The target is the chi subunit of bacterial DNA polymerase III, the enzyme that copies the chromosome.

Its sequence is: MKLDFWQYTHDPVEKVVALIAKRTLGEGERVLVVSDNADQRAAIARALWQAGPESFLANGEADAPGADAQPILLSAELSAANGASHLILADGTFRNAEGFARVFLLFPPDRAPDARQAWRAQDGRESVERAYFAQEDGRWVKKG

The starting design is a helical minibinder of 75 residues: SILKRFEKYPIAFALSLADYLIEEGFDDQESFSDEEILEIADFMRDFFKDVDENGPENPELSLAERVARAFVRSQ

Folding the sequences together gives this model.
Amino acid sequence: MKLDFWQYTHDPVEKVVALIAKRTLGEGERVLVVSDNADQRAAIARALWQAGPESFLANGEADAPGADAQPILLSAELSAANGASHLILADGTFRNAEGFARVFLLFPPDRAPDARQAWRAQDGRESVERAYFAQEDGRWVKKG
Amino acid sequence: SILKRFEKYPIAFALSLADYLIEEGFDDQESFSDEEILEIADFMRDFFKDVDENGPENPELSLAERVARAFVRSQ
């Protein structure tokens, strides 16, 4: 499992979600986006719909009709009804996410202590590959 | 291509556009019937084929807004 830590500063989190989801769908993979904040999930849905002049990122809520068919599923819960292999934790809260090939924790600077704790909790896990990226001057820079 | 991505998930795209139409105020309906979703999917297929062949006509507008406006006009 790959576990990526993405600290955002310049872009709103919904734009970061759209960036990752667009790349993931381009790889032929499905996405679960988790946030327990309904307003944040609505903002993410709009950002996915409006991703660009050649991009429309189909998405739906986990409790909506047709959820199992969505390539991007939005949920308050850690349950991949669409069979997603890629998880985006969009609300800054780390969750143990067994069964995903890739996990992204998106967090603002004031959640960095929690992210650091989640990073250290992976120590000694041979099955987990970790990477840390921070947004600096609008650019994503690998920090570790 | 957008058409190629659409063909992987045509019903999901149509459901998602239906949600967009309601949320962004293009349509006053509370929901769309199964038959209406299939009609949206058929429309989206033709629209995305045109986008792939000709590129975006209006890059300041999102693809979602462009397909939504075109769909509403076709009704």

The site runs from a target helix carrying W49 and Q50, through a loop spanning G52 to A58, to N59 and the nearby Q70 and P71. It offers two large aromatic side chains, W49 and F56, and several backbone groups available for hydrogen bonding. The binder lays its second helix across the aromatics, while the start of its fourth helix meets the loop.

Every structure and outcome here is computed, from an assessment of the predicted interface, and none is measured. All substitutions are in the binder, and each mutant is compared with the best design so far, called the reference.

What happens with S to E at position 16, E to Y at position 23 and L to Y at position 63? Predicted binding is greatly reduced. In the reference, S16 on helix 2 hydrogen bonds to target W49 and the backbone of target N59, E23 rests against that same tryptophan, and L63 on helix 4 lines the target loop. The mutant cannot be placed reliably. A longer, charged glutamate may not fit the serine's space, but any of the three substitutions could contribute.

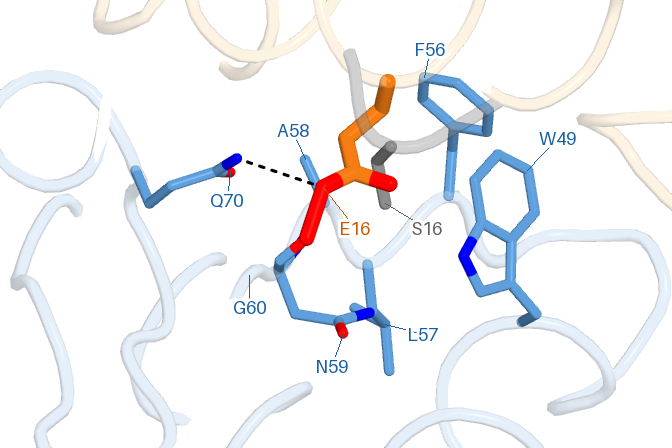
S to E at position 16, with the old side chain gray, the new one orange, and target residues including W49, F56 and N59 blue. The close-ups each come from a single predicted structure, whose polar contacts are dashed; the text goes by what most predictions agree on, which may be fewer bonds.

How does the binder fare with D to I at position 19, L to F at position 61 and R to M at position 66? It is predicted to bind more weakly. Position 19 still touches target W49, and loop position 61 still only grazes target P53. The clearest change is on helix 4, where R66 donates a hydrogen bond to the target's P53 backbone and methionine can only lean against the proline. That loss is a plausible cause, though it is not tested alone.

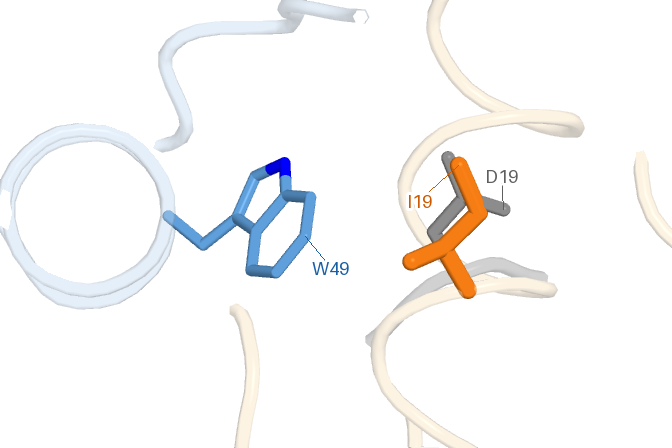
D to I at position 19, beside target W49.

What does R to E at position 5 do on its own? The modelled interface improves, and this mutant becomes the reference. R5, on helix 1, hydrogen bonds to the backbone of target E54, whereas E5 makes no lasting contact with the target. Binder L63 also loses touch with target F56. These losses do not explain the gain, but they show that a design can give up a hydrogen bond and still come out ahead.

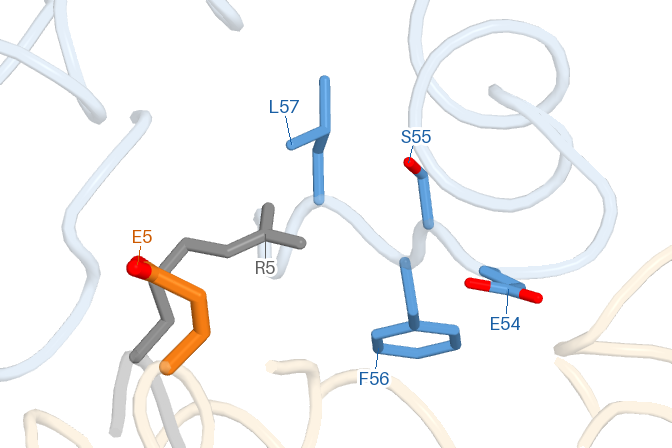
R to E at position 5, near target E54, S55, F56 and L57.

What about F to H at position 13, E to A at position 53 and R to Q at position 66? Together they are predicted to be very damaging. H13 keeps the phenylalanine's contacts with target F56 and A58 and adds a hydrogen bond to target W49, while binder S16 loses its own bond to that tryptophan and its contacts with the other two residues. Binder Q66 does not retain the bond to target P53, and binder position 53 stays out of contact. The polar histidine may be upsetting the arrangement around S16.

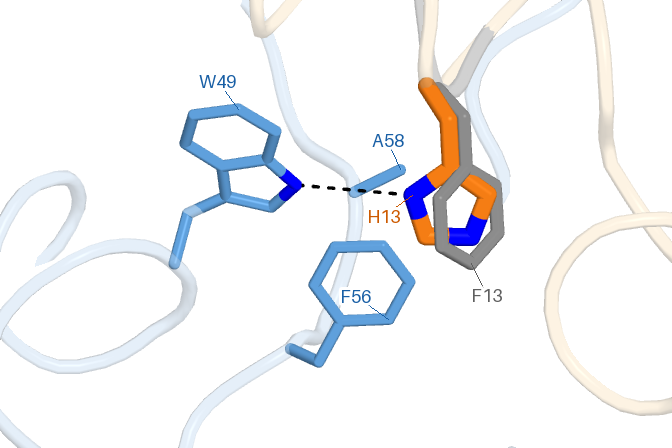
F to H at position 13, with target W49, F56 and A58.

Does P to T at position 56 make a difference? Predicted binding is essentially unchanged, and the reference stays. The proline sits in a binder loop against target E54, while threonine only brushes target P53 and E54. Binder S16 loses its hydrogen bond to target W49, and binder L17 its contact with target F56. The contacts do not reveal why those losses cost so little.

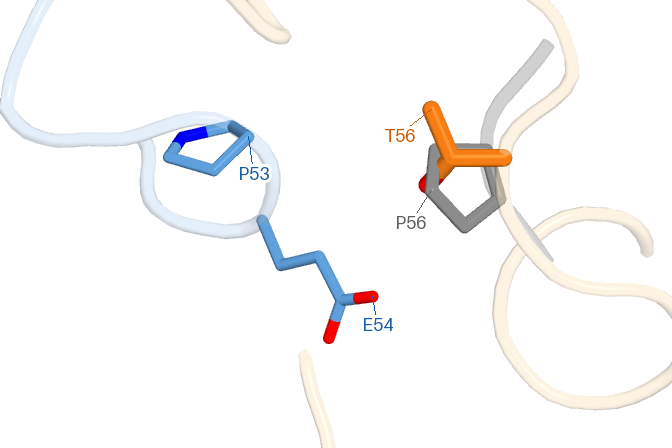
P to T at position 56, next to target P53 and E54.

What comes of Y to M at position 20, E to A at position 53 and R to Q at position 66? This mutant is predicted to bind more tightly, and all three substitutions carry forward. M20 keeps the tyrosine's contact with target W49 but lets go of target Q50. Q66 takes over the arginine's hydrogen bond to the target's P53 backbone, and A53, on helix 3, has no steady contact.

Elsewhere, binder E24 now touches target W49, binder S62 hydrogen bonds to that residue's backbone, and binder L63 reaches target P53. The gain may come from this wider settling, and no single substitution can claim it. Because the substitutions at positions 53 and 66 also accompanied H13, the histidine looks the likelier cause of that earlier decline.

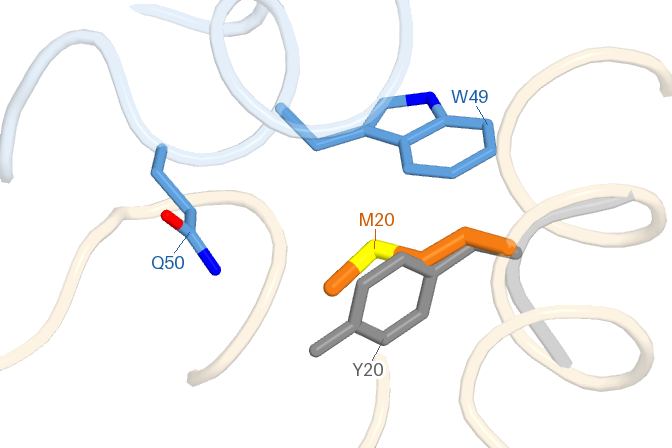
Y to M at position 20, alongside target W49 and Q50.

How does L to T at position 63 play out? The modelled interface deteriorates sharply. Leucine lies along target P53, E54 and S55 while its backbone hydrogen bonds to that of target G52. Threonine keeps that bond and adds one to the target's P53 backbone, but loses the packing, and its binder neighbours S62 and Q66 lose their hydrogen bonds. An extra polar contact apparently cannot replace leucine's fit along this loop.

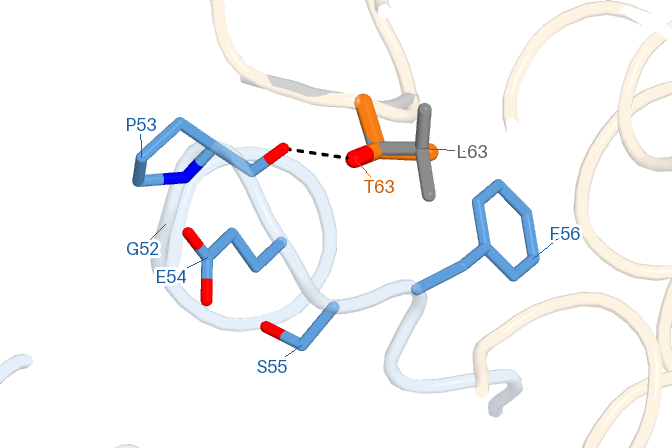
L to T at position 63, against the target loop from G52 to F56.

What follows from A to Y at position 12, S to L at position 62 and Q to V at position 66? They are expected to reduce affinity substantially. Binder A12 nestles against target Q70 and hydrogen bonds to it through its own backbone, a close approach that may leave no room for tyrosine. Leucine and valine also lack the polar side chains with which S62 and Q66 engage the target backbone. With no dependable model of the complex, these explanations cannot be separated.

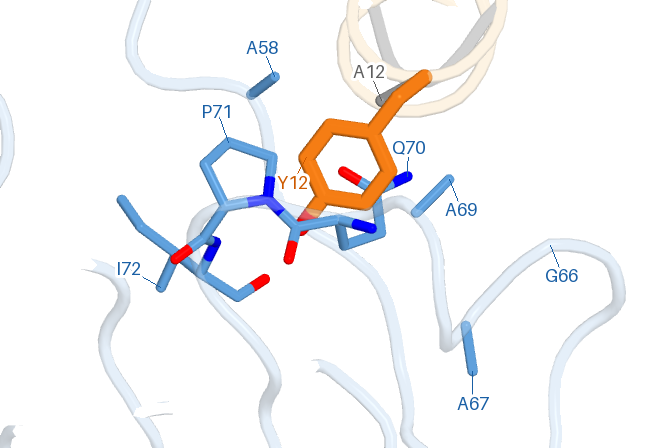
A to Y at position 12, laid onto the reference pose near target A69, Q70 and P71.

And A to W at position 12, with L to I at position 61 and L to M at position 63? This mutant is predicted to bind far more weakly, and its position on the target is uncertain. Tryptophan puts the largest side chain where alanine meets target Q70, and flexible methionine replaces the branched leucine along the target loop. Both seem likelier causes than position 61, which hardly reaches target P53 in the reference.

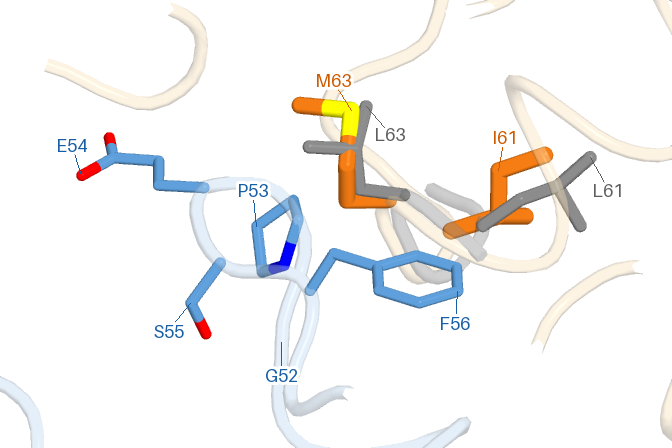
L to M at position 63 and L to I at position 61, with target G52 through F56.

What is the effect of Y to I at position 9, A to Y at position 12 and D to Y at position 19? Predicted binding is much reduced. In the reference these positions touch target P71, Q70 and W49 respectively, but the mutant settles into no trustworthy arrangement. Crowding at position 12 is again a reasonable suspicion, although the large ring comes with other substitutions each time.

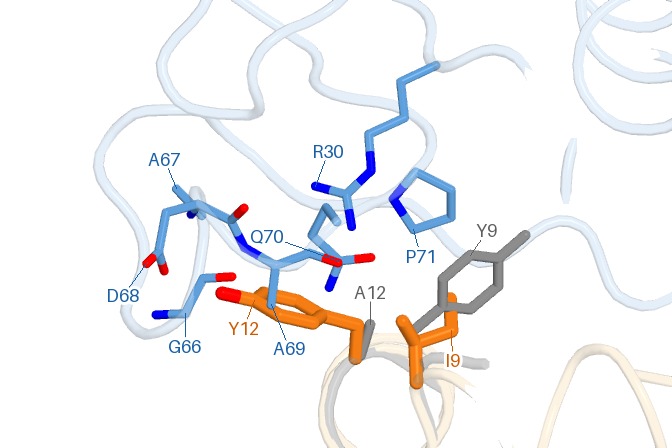
A to Y at position 12 and Y to I at position 9, laid onto the reference pose near target R30, Q70 and P71.

Where do D to T at position 19, S to N at position 62 and L to A at position 63 lead? The modelled interface deteriorates markedly. T19 still touches target W49. N62 contacts target Q50 and G52 but lacks the serine's bond to the target's W49 backbone. A63 retains only the backbone bond to target G52. As with threonine, shortening the side chain at position 63 strips away packing along the loop, which probably accounts for part of the loss.

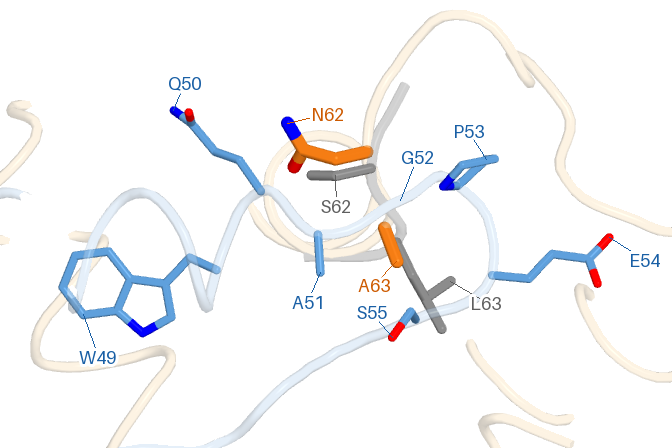
L to A at position 63 and S to N at position 62, with target W49 through S55.

How does the design respond to L to R at position 17? The substitution is predicted to be highly damaging. L17, on helix 2, presses against target F56, a natural partner for a hydrocarbon side chain. No reliable complex emerges with arginine, so its contacts are unknown. Burying a long, charged group in this oily spot is the likely problem.

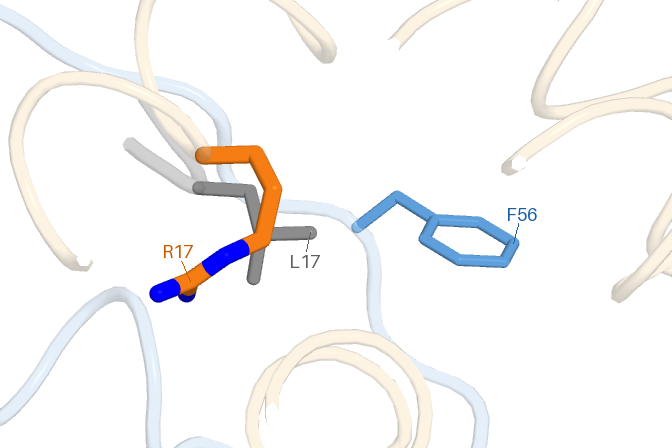
L to R at position 17, beside target F56.

What if F to I at position 13 joins L to T at position 15 and L to Q at position 61? The mutant is predicted to bind much more weakly, with no clear placement on the target. Binder L15 and L61 only skim the target in the reference, whereas F13 sits against target F56 and A58. Trading its flat ring for branched isoleucine may spoil that fit, and threonine, a poorer helix former than leucine, could further unsettle helix 2.

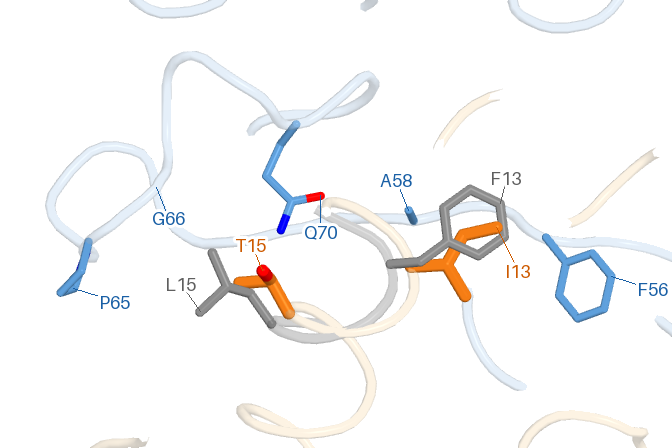
F to I at position 13 and L to T at position 15, with target F56, A58, P65, G66 and Q70.

How do A to Y at position 12, F to W at position 13 and L to H at position 63 work together? They are expected to reduce affinity greatly. The first two add bulk where helix 2 meets target Q70, F56 and A58, and the third puts a polar ring in the leucine's place along the target loop. Each could disturb a close fit, but the modelled complex is too uncertain to say which does.

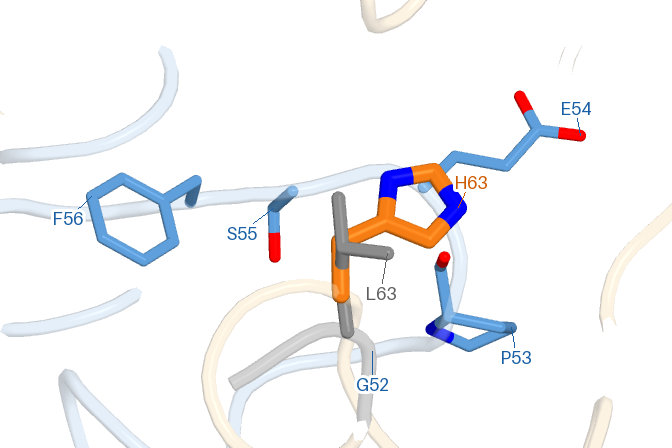
L to H at position 63, facing target G52 through F56.

What results from Y to I at position 9, S to N at position 16 and M to F at position 44? Predicted binding is strongly reduced. I9 still meets target P71, and F44, on helix 3, still meets target F56. N16 keeps the bond to the target's N59 backbone but touches target W49 without hydrogen bonding to it, and binder L17 loses contact with target F56. The larger residues at positions 16 and 44 may be disturbing the packing around the two aromatics.

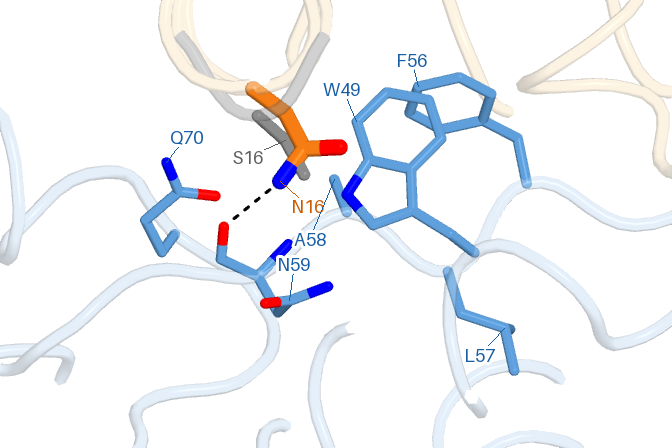
S to N at position 16, among target W49, F56, A58 and N59.

What about D to K at position 19, M to Y at position 20 and D to S at position 27? The combination is predicted to be advantageous and becomes the reference. K19 and the restored Y20 both lie against target W49, as their predecessors do, and loop position 27 remains out of contact. Binder E24 loses its contact with that tryptophan, and binder S62 its bond to the tryptophan's backbone, so the contacts offer no clear explanation. Lysine may suit an aromatic neighbour better than aspartate does, or removing two negative charges may help, but neither idea is tested alone.

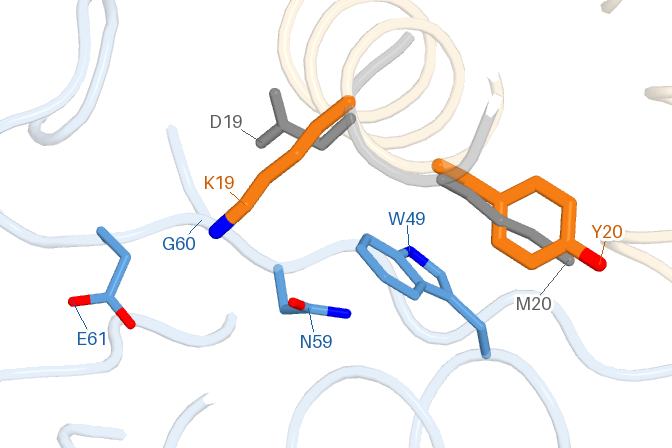
D to K at position 19 and M to Y at position 20, with target W49, N59, G60 and E61.

What does L to F at position 17 bring? It is predicted to be tolerated, with no real change, so the reference keeps leucine. F17 maintains the contact with target F56, while binder F48 loses its own and binder E24 gains a salt bridge to target R46. Set beside the arginine result, this suggests that hydrophobic character matters more here than exact shape.

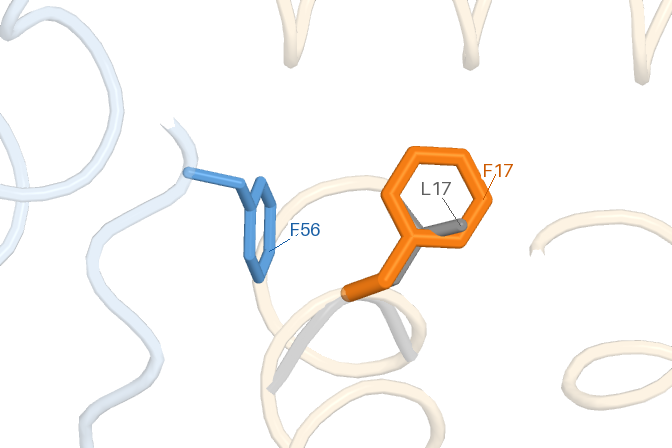
L to F at position 17, next to target F56.

How does I to R at position 2 turn out? The modelled interface deteriorates severely. I2, on helix 1, touches target F56, whereas arginine lies against target E54 and forms a salt bridge with it. Binder L63 gains contact with target F56, but binder A12 loses its contact with target A69 and its bond to target Q70, and binder S16 loses its bond to target W49. The new charge pair seems a poor exchange for a hydrophobic contact and a well-seated helix 2.

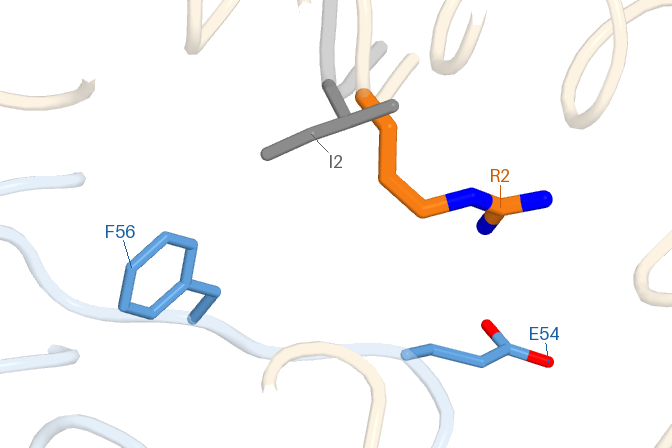
I to R at position 2, with target E54 and F56.

The best design overall is therefore the reference that introduces K19. Relative to the start, it carries R to E at position 5, D to K at position 19, D to S at position 27, E to A at position 53 and R to Q at position 66. It is predicted to bind far more tightly than the starting design, and its interface is modelled with confidence.

Its sequence is: SILKEFEKYPIAFALSLAKYLIEEGFSDQESFSDEEILEIADFMRDFFKDVDANGPENPELSLAEQVARAFVRSQ

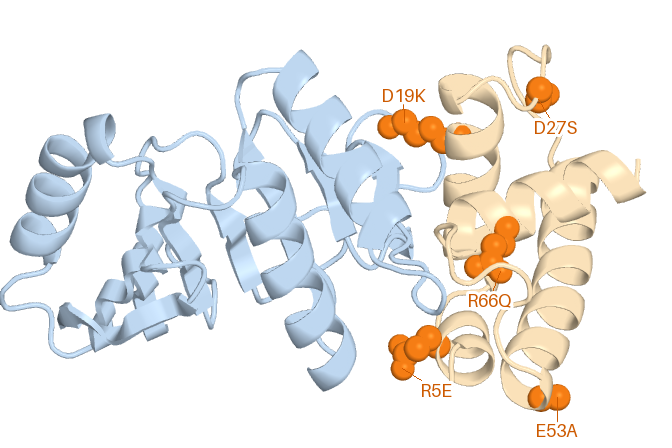
The whole final complex, with the target pale blue, the binder pale orange and the side chains that differ from the start as orange spheres.

For this target, the predictions favor a hydrophobic cradle around its F56, built from binder I2, F13, L17, M44, F48 and A64. Position 17 accepts leucine or phenylalanine. Along helix 2, they favor small residues at the closest approaches, with A12 against target Q70 and S16 hydrogen bonding to target W49 and N59, followed by the longer K19 and Y20 against that tryptophan. On helix 4, they favor leucine at position 63 to line the target loop, and a hydrogen bond donor such as glutamine at position 66 for the target's P53 backbone.

The clearest things to avoid are arginine at position 2 or 17 and threonine at position 63, each predicted to be very damaging alone. Large rings at position 12 and replacements for F13 or S16 also look unfavorable, though that evidence comes only from combined substitutions. A new hydrogen bond or salt bridge is not expected to help here when it comes at the price of this close packing.